# Minibinder interface with a putative Mycoplasma type I restriction-modification specificity subunit

The starting design was a 65-residue minibinder that laid a strand and a helix against a putative type I restriction-modification system specificity subunit from Mycoplasma, possibly just one domain of it. Every structure and binding outcome here came from computation rather than experiment.

Target sequence: MFAILVTRMGKFIARVCKGKFEVSDGCFLVVPKVKNQIYFLLEAINLIIFELHKNCPGVKVLKEFEFKPTVIAIPEEKLLEKFNNICENIQLKIENLQKNIERLEKIKNDLFKMIFSRKIAIN

Starting design: SLNLPYPNERVDGVDIEFRILDGRPVYVLREGDATMFVYIETDSEREIRRPVRIAIKLLQRLARI

Predicted structure:
Amino acid sequence: MFAILVTRMGKFIARVCKGKFEVSDGCFLVVPKVKNQIYFLLEAINLIIFELHKNCPGVKVLKEFEFKPTVIAIPEEKLLEKFNNICENIQLKIENLQKNIERLEKIKNDLFKMIFSRKIAIN
Amino acid sequence: SLNLPYPNERVDGVDIEFRILDGRPVYVLREGDATMFVYIETDSEREIRRPVRIAIKLLQRLARI
């Protein structure tokens, strides 16, 4: 399942979630009606929660009645398709970079293991 | 400024036009070739203005891609 999870207490953060996951009381779950709306909806939600957090007095809590009615803007189909295609390409690049970071961290950790093993053996 | 409802306005380079599309009242927002719709489901001016203001910001960001 593709959905957007919005943390509603303290910092208001929105992120895309895939598959099965549990939703705590500190979050809202936003499910797009069609899959190709997920990136647009994420951008719209980020704009909304930024404004609501800025204007929230006292302890930061995102109230459902303030959040829910502001998510009704609809881009024309051509604009939505263009935006979705750009975001998909960016997401693929992010995923490749994350894989590279994981690979580099493994190399670093393996080198540290070799150094420690060599240090012990030199005695 | 956003004094809506129902009259046409131009705000921050975005043209906002009231129309009836398929029997539904809607604001059509345009900047360049980019178009966005905000359907009007209430008579509350506040509940109309807020989504339109957010849509202006979204349209400006999307129109530059």
């Amino acid at each position: 399942m593709f959905a957007i999870l919005v943390t509603r207490m303290g910092k208001f953060i929105a992120r895309v979630c895939k598959g099965k996951f549990e939703v705590s009381d500190g979050c809202f779950l936003v499910v797009p009606k069609v899959k190709n709306q997920i990136y647009f909806l994420l951008e719209a939600i980020n704009l909304i929660i930024f404004e609501l957090h800025k204007n929230c007095p006292g302890v930061k809590v995102l109230k459902e009645f303030e959040f829910k009615p502001t998510v009704i803007a609809i881009p024309e189909e051509k604009l939505l398709e263009k935006f979705n295609n750009i975001c998909e390409n960016i997401q693929l690049k992010i995923e490749n970079l994350q894989k590279n970071i994981e690979r580099l961290e493994k190399i670093k950790n393996d080198l540290f293991k070799m150094i420690f093993s060599r240090k012990i053996a030199i005695n | 400024s956003l004094n809506l409802p129902y009259p046409n306005e131009r705000v921050d380079g975005v043209d906002i036009e009231f129309r009836i599309l398929d029997g539904r009242p809607v604001y059509v927002l345009r900047e360049g070739d980019a178009t966005m719709f905000v359907y009007i489901e209430t008579d509350s001016e506040r509940e109309i203005r807020r989504p339109v203001r957010i849509a202006i910001k979204l349209l400006q960001r999307l129109a530059r891609i």

The binder's fourth strand paired with the target through backbone hydrogen bonds, Thr35 to target Glu76 and Phe37 to target Ile74. On the binder's helix, Leu58 and Leu62 covered a largely nonpolar patch around target Phe40, while Lys57 and Arg61 formed salt bridges with target Glu51 and Glu43, respectively. All edits were made to the binder, each variant starting from the running best.

## The helix end and the pairing strand

Note on p.Ile65Asp: predicted binding fell sharply. The terminal Ile65 had rested against target Lys82, Phe83 and Ile86, and the variant could not be placed on the target with confidence. A carboxylate is costly to bury, which probably outweighed any attraction to the lysine.

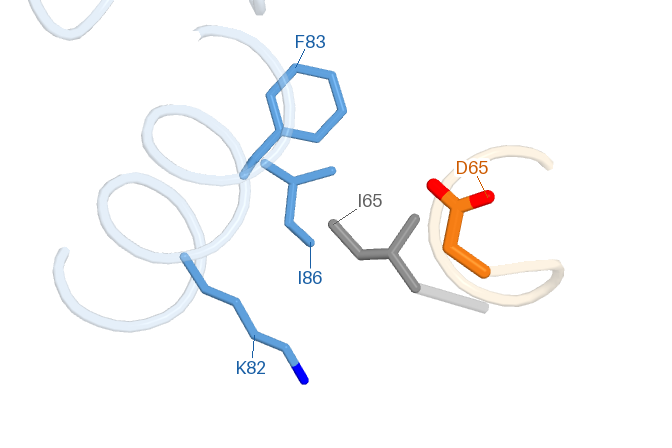
Binder p.Ile65Asp beside target Lys82, Phe83 and Ile86, with the old side chain gray, the new one orange and target residues blue. Throughout, dashed lines are the polar contacts of just the one model drawn; the text goes by what most predictions agree on, which may be fewer bonds.

The outcome of p.Met36Leu, p.Ala55Arg, p.Leu62Ile and p.Ile65Leu together was a large predicted destabilization of the complex, with no dependable pose. Met36 and Leu62 had both touched target Phe40, and Ala55 had grazed target Ala73. Altered branching may have spoiled the nonpolar fit, or arginine may have crowded it; the effects could not be separated.

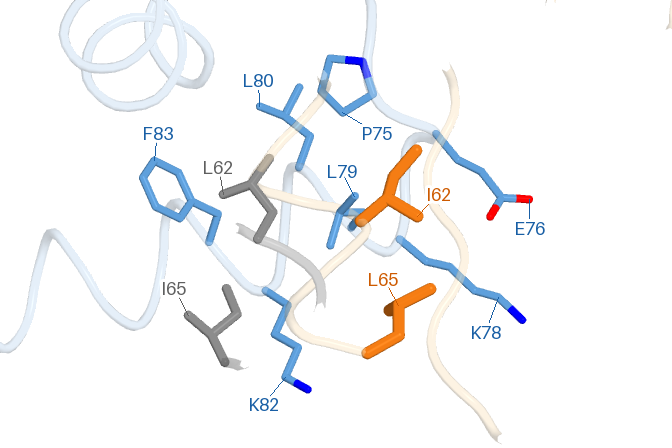
Binder p.Ile65Leu and p.Leu62Ile laid onto the earlier pose, near target Pro75, Leu79, Lys82 and Phe83.

Predicted binding to the target after p.Thr35Lys was about unchanged, and the edit was not kept. Lysine retained threonine's backbone hydrogen bond and packing with target Glu76 but formed no salt bridge. The position appeared to work mainly through its backbone.

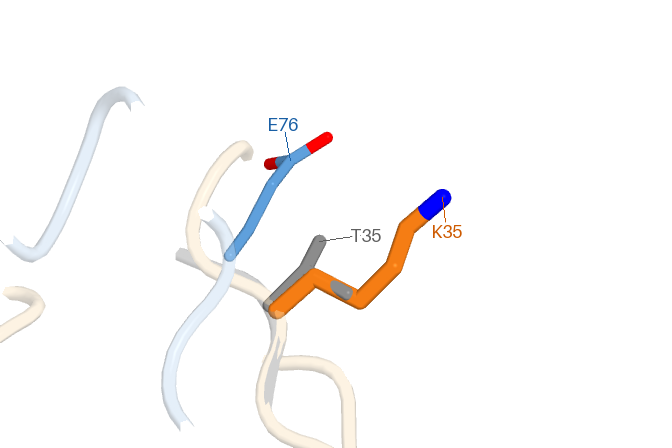
Binder p.Thr35Lys beside target Glu76.

The takeaway for p.Phe37Ile was that predicted binding deteriorated. Phe37 had bonded to the backbone of target Ile74 and leaned on target Glu76, whereas the variant's placement was uncertain. Isoleucine generally suits strands, so its branched shape may have fitted this particular site poorly.

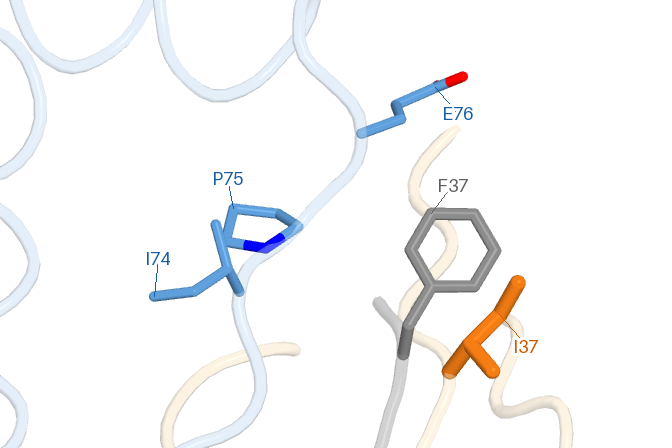
Binder p.Phe37Ile beside target Ile74, Pro75 and Glu76.

Following p.Thr35Ile and p.Glu47Arg, the complex showed improved predicted binding, and this variant became the running best. Ile35 kept the same contacts with target Glu76. Binder Glu47 had made no steady contact, while Arg47 just reached target Phe65 and Pro69. Binder Arg50 gained a salt bridge to target Glu66, though Ala34 and Val38 lost some packing. Replacing a negative charge with a positive one plausibly suited this acidic neighborhood, but neither edit was tested alone.

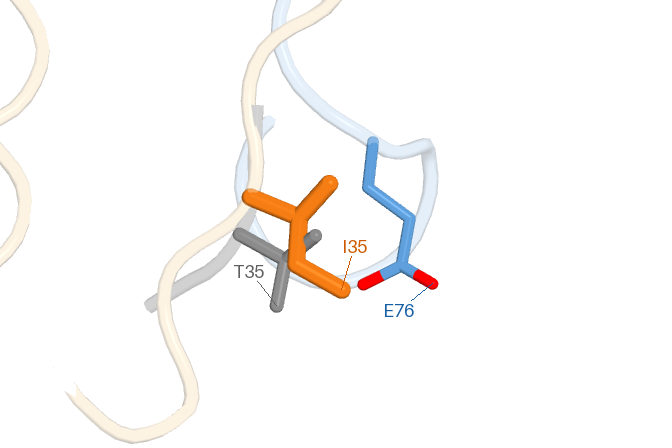
Binder p.Thr35Ile beside target Glu76.

## The helix face and the neighboring strands

Carrying p.Val38Ile, p.Arg50Ile, p.Ile54Val and p.Leu62Phe, the binder was predicted to be far weaker than the running best and had no reliable pose. The set enlarged a residue beside the target strand, removed Arg50's bridge to target Glu66 and shortened the side chain against target Leu47 and Ile48. It also put a ring where Leu62 had fitted among target Phe40, Pro75, Leu79 and Phe83. Any of these could have contributed.

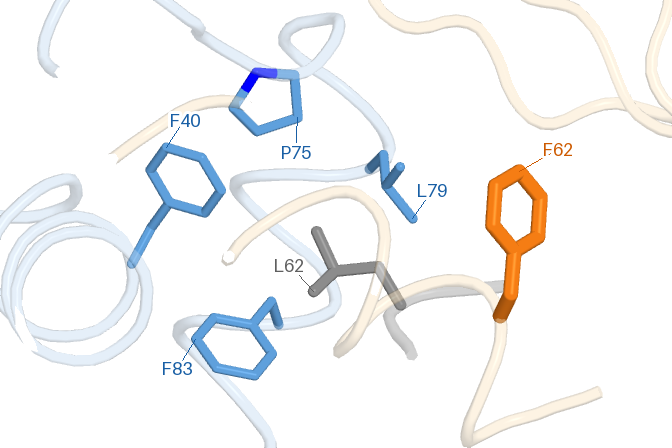
Binder p.Leu62Phe laid onto the earlier pose, among target Phe40, Pro75, Leu79 and Phe83.

Note on p.Glu31Asp: predicted binding went up, and the edit was carried forward. Neither side chain, on the binder's third strand, made steady contact with the target. Elsewhere, binder Tyr39 gained a backbone hydrogen bond to target Ile72 and Val38 settled against target Val71 and Ala73, while Arg50 lost its salt bridge. Longer strand pairing may have helped, but the contacts did not reveal how this edit brought it about.

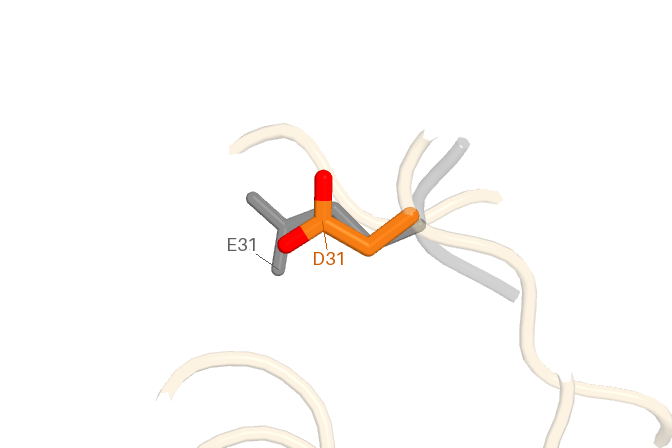
Binder p.Glu31Asp, with no target residue close enough to be drawn.

The outcome of p.Phe37Tyr, p.Pro51Ser, p.Leu58Lys and p.Leu62Thr was a much less stable predicted complex, with no settled placement. All four added polarity. Leu58 had lain against target Phe40, Glu43, Ala44 and Leu47, with Leu62 on the same patch. Putting a charge and a hydroxyl there was a likely cause, although the other edits could not be excluded.

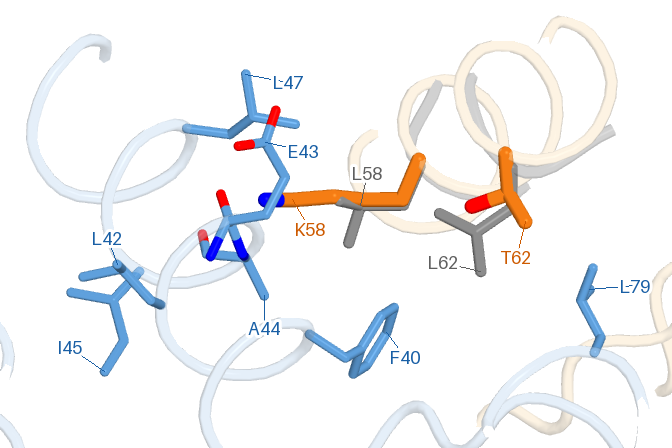
Binder p.Leu62Thr and p.Leu58Lys laid onto the earlier pose, near target Phe40, Glu43, Ala44, Leu47 and Leu79.

Predicted binding after p.Leu59Ile and p.Ile65Pro was greatly reduced, and the pose became uncertain. Leu59 had only brushed target Leu79, whereas Ile65 had covered target Phe83 and Ile86 and bonded through its backbone to target Lys82. Proline restricts the backbone and isoleucine favors helices less than leucine, so either might have disturbed the helix end.

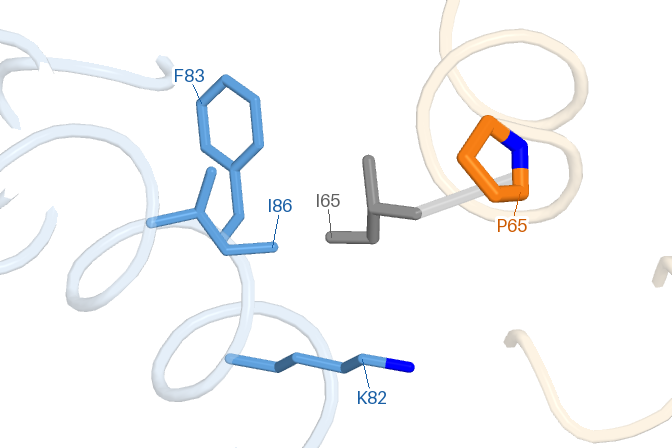
Binder p.Ile65Pro laid onto the earlier pose, beside target Lys82, Phe83 and Ile86.

The takeaway for p.Leu58Glu and p.Arg61Ala was a steep decline in predicted binding, without a trustworthy pose. The pair put an acid on the nonpolar patch beside target Glu43 and removed the arginine that had bridged to that glutamate. Charge repulsion and lost packing on target Leu47 were both plausible causes.

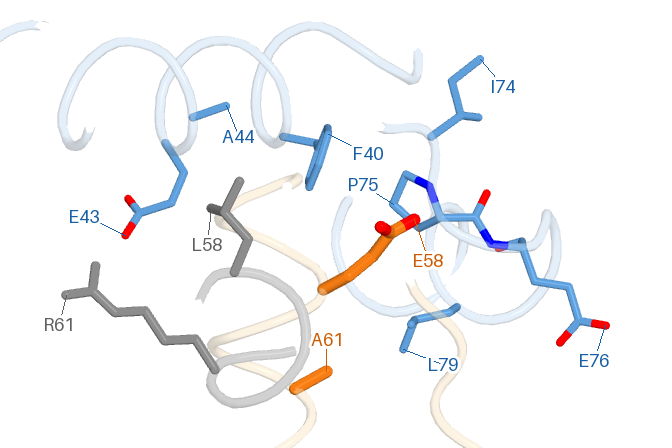
Binder p.Leu58Glu and p.Arg61Ala laid onto the earlier pose, near target Phe40, Glu43, Ala44 and Leu79.

## The loop and the start of the helix

Following p.Glu41Ala, p.Arg47Lys, p.Arg61Thr and p.Ile65Val, the complex showed impaired predicted binding. Ala41 kept the loop's backbone hydrogen bond to target Thr70 but no longer reached target Val71 or Ile72. Lys47 lost packing on target Thr70, Thr61 lost the salt bridge to target Glu43, and Val65 lost packing on target Lys82. Each replacement was smaller, so several modest losses may have added up.

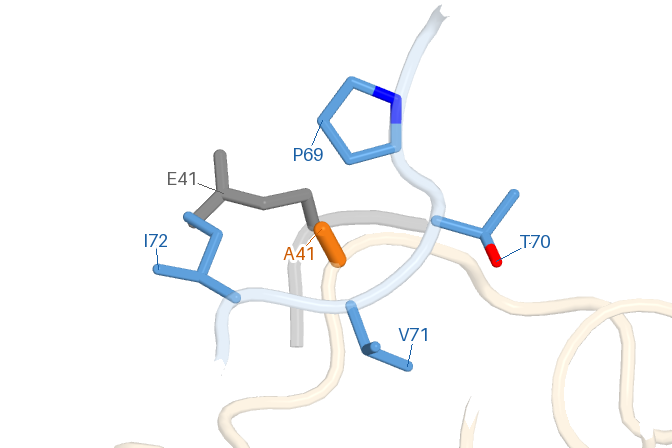
Binder p.Glu41Ala beside target Pro69, Thr70, Val71 and Ile72.

Carrying p.Glu41Asn alone, the binder was predicted to be much weaker than the running best. Asparagine kept the backbone bond to target Thr70 and added a hydrogen bond to the backbone of target Pro69, but gave up packing on target Val71 and Ile72. Glutamate's length or charge may have mattered, though these small changes did not account for so large a drop.

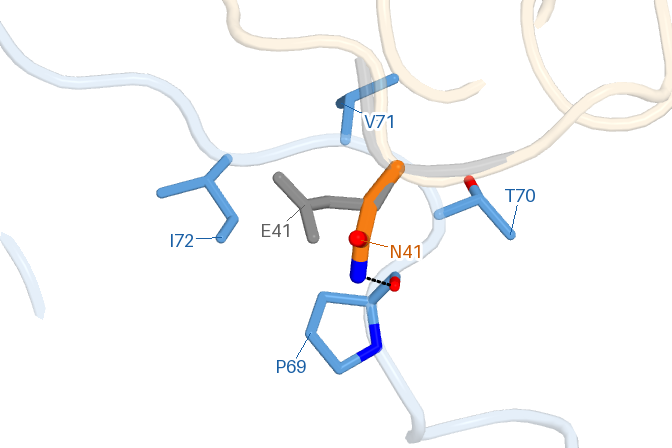
Binder p.Glu41Asn beside target Pro69, Thr70, Val71 and Ile72.

Note on p.Arg47Asn: predicted binding went down. Arg47 had packed against target Thr70 and made a backbone hydrogen bond to it, while Asn47 touched target Pro69 instead. The backbone bonds from binder Tyr39 to target Ile72 and binder Glu41 to target Thr70 also disappeared. The long, positive side chain may have helped hold this end of the pairing in place.

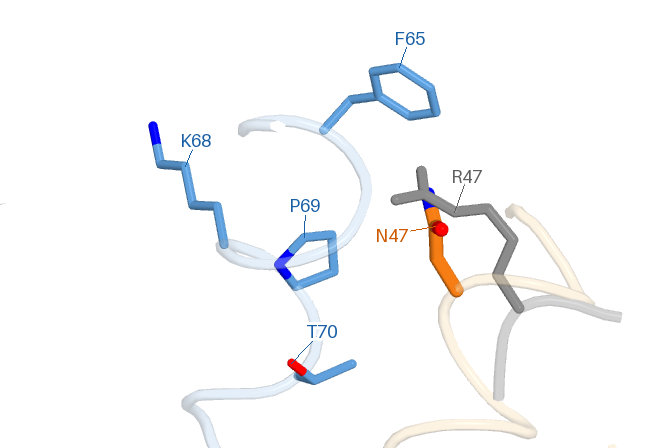
Binder p.Arg47Asn near target Phe65, Lys68, Pro69 and Thr70.

The outcome of p.Pro51Gly was a more stable predicted complex, which became the running best. Pro51 had pressed on target Val71, which glycine scarcely touched. Binder Arg46 gained a salt bridge to target Glu66 and Arg47 bonded to the backbone of target Phe65, although Val38 and Glu41 lost packing on the target strand. Glycine is usually unfavorable in a helix, but removing the rigid ring may have let this one reseat.

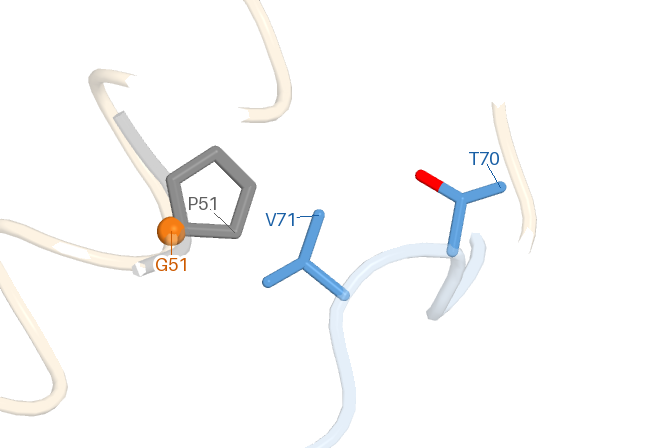
Binder p.Pro51Gly beside target Thr70 and Val71.

## Strand side chains and the helix flank

Predicted binding after p.Phe37Tyr and p.Val38Thr was sharply reduced, with no convincing pose. Each edit introduced a hydroxyl on the pairing strand, where Phe37 had met target Glu76 and Val38 had met target Ala73. Burying a polar group without a partner could have been the cost, but neither edit was isolated.

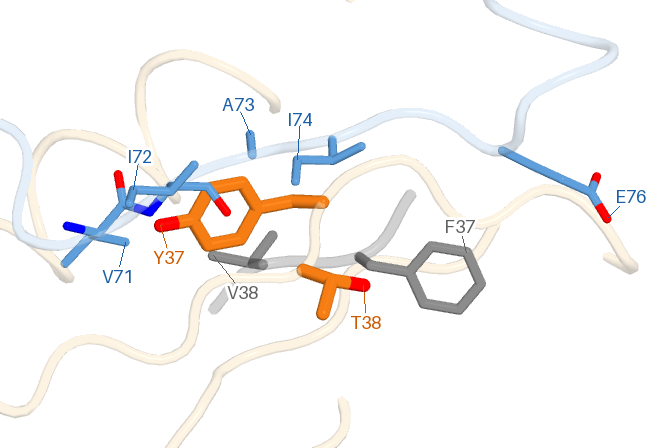
Binder p.Phe37Tyr and p.Val38Thr laid onto the earlier pose, along target Val71 to Ile74 and Glu76.

The takeaway for p.Phe37Tyr, p.Tyr39Pro, p.Arg46Lys and p.Lys57Met was that predicted binding deteriorated severely. Tyr37 kept its backbone bond, and Met57, like the lysine, only grazed target Leu47. Pro39, which has no amide hydrogen, lost the backbone bond to target Ile72, and Lys46 lost the bridge to target Glu66. The pose shifted and the binder's loop left target Thr70, consistent with the pairing coming undone at that end.

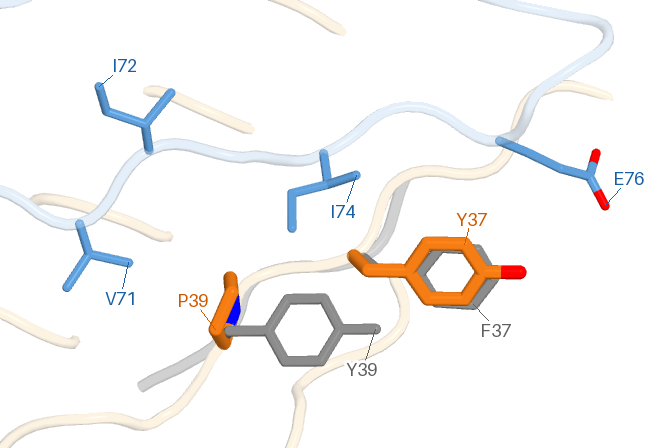
Binder p.Phe37Tyr and p.Tyr39Pro beside target Val71, Ile72, Ile74 and Glu76.

Following p.Arg50His, the complex showed weaker predicted binding. In the running best, Arg50 had lain against target Leu52 and held target Glu66 by a salt bridge and a hydrogen bond to its backbone. Histidine only skimmed target Glu51, and binder Arg46 lost its bridge too. A shorter, mostly neutral side chain probably could not engage the glutamate.

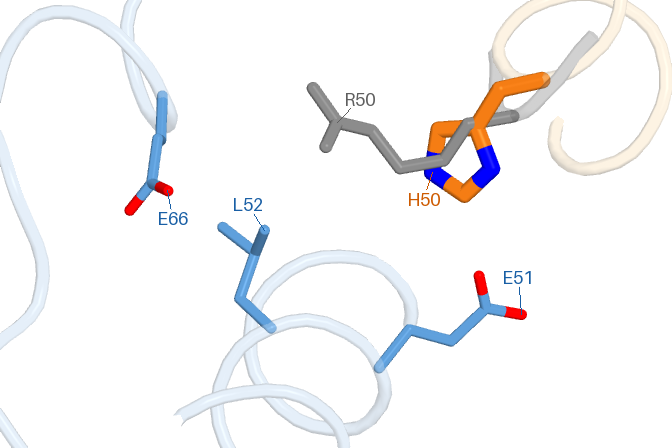
Binder p.Arg50His near target Glu51, Leu52 and Glu66.

Carrying p.Phe37Leu, the binder was predicted to be far weaker than the running best. Leucine kept the backbone bond to target Ile74 but lost the packing on target Glu76, and minor contacts shifted along the strand. As with isoleucine, branching may have fitted poorly, though the contacts alone did not explain the size of the loss.

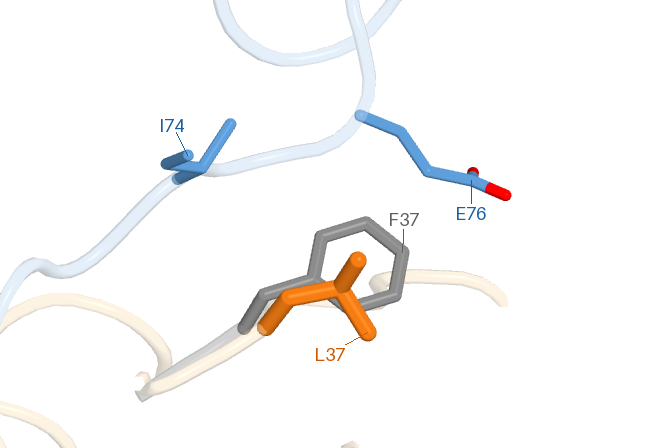
Binder p.Phe37Leu beside target Ile74 and Glu76.

Note on p.Phe37Met, p.Tyr39Val, p.Ile54Leu and p.Leu59Phe: predicted binding went up, and all four were kept. Met37 and Val39 retained their backbone bonds while giving up packing on target Glu76 and Ile74, respectively. Leu54 stayed on target Ile48 but left target Leu47, and Phe59 sat against target Leu79, which leucine had only brushed. Fuller coverage there may have helped, though no single edit could be credited. Since Met37 lost the same contact as Leu37, packing on target Glu76 was evidently not essential in this combination.

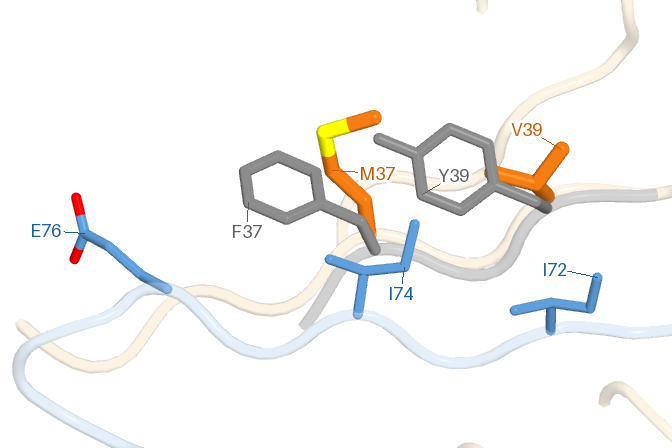
Binder p.Tyr39Val and p.Phe37Met beside target Ile72, Ile74 and Glu76.

## The resulting complex

That variant was the overall best, with a confidently modelled interface and far better predicted binding than the start. It carried p.Glu31Asp, p.Thr35Ile, p.Phe37Met, p.Tyr39Val, p.Glu47Arg, p.Pro51Gly, p.Ile54Leu and p.Leu59Phe.

Final design: SLNLPYPNERVDGVDIEFRILDGRPVYVLRDGDAIMMVVIETDSERRIRRGVRLAIKLFQRLARI

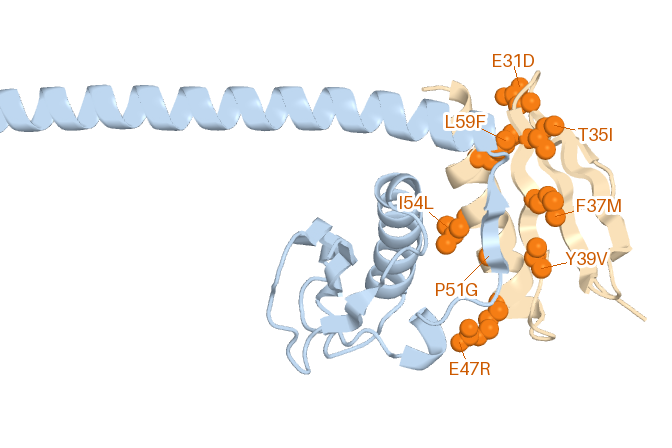
The whole final complex, with the target pale blue, the binder pale orange and side chains that differ from the start shown as orange spheres.

## What the target wants from a binder

The predictions favored unbroken backbone pairing from binder positions 35, 37, 39 and 41 to target Glu76, Ile74, Ile72 and Thr70. Position 35 accepted varied side chains. Position 37 did well with phenylalanine or, alongside other edits, methionine, and position 41 did best with glutamate.

Against the nonpolar surface formed by target Phe40, Leu47, Leu79, Phe83 and Ile86, they favored leucine at binder positions 58 and 62 and isoleucine at 65, joined in the best design by Leu54 and Phe59. At the acidic rim they favored arginine, at binder positions 46, 47 and 50 for target Glu66 and at 61 for target Glu43. Glycine did better than proline at binder position 51.

The predictions disfavored isoleucine or leucine at binder position 37, asparagine at 41, shorter replacements for Arg47 or Arg50, and an acid at 65. Polar residues at 38, 58 or 62 and proline at 39 or 65 also looked best avoided, although that evidence came only from combined edits.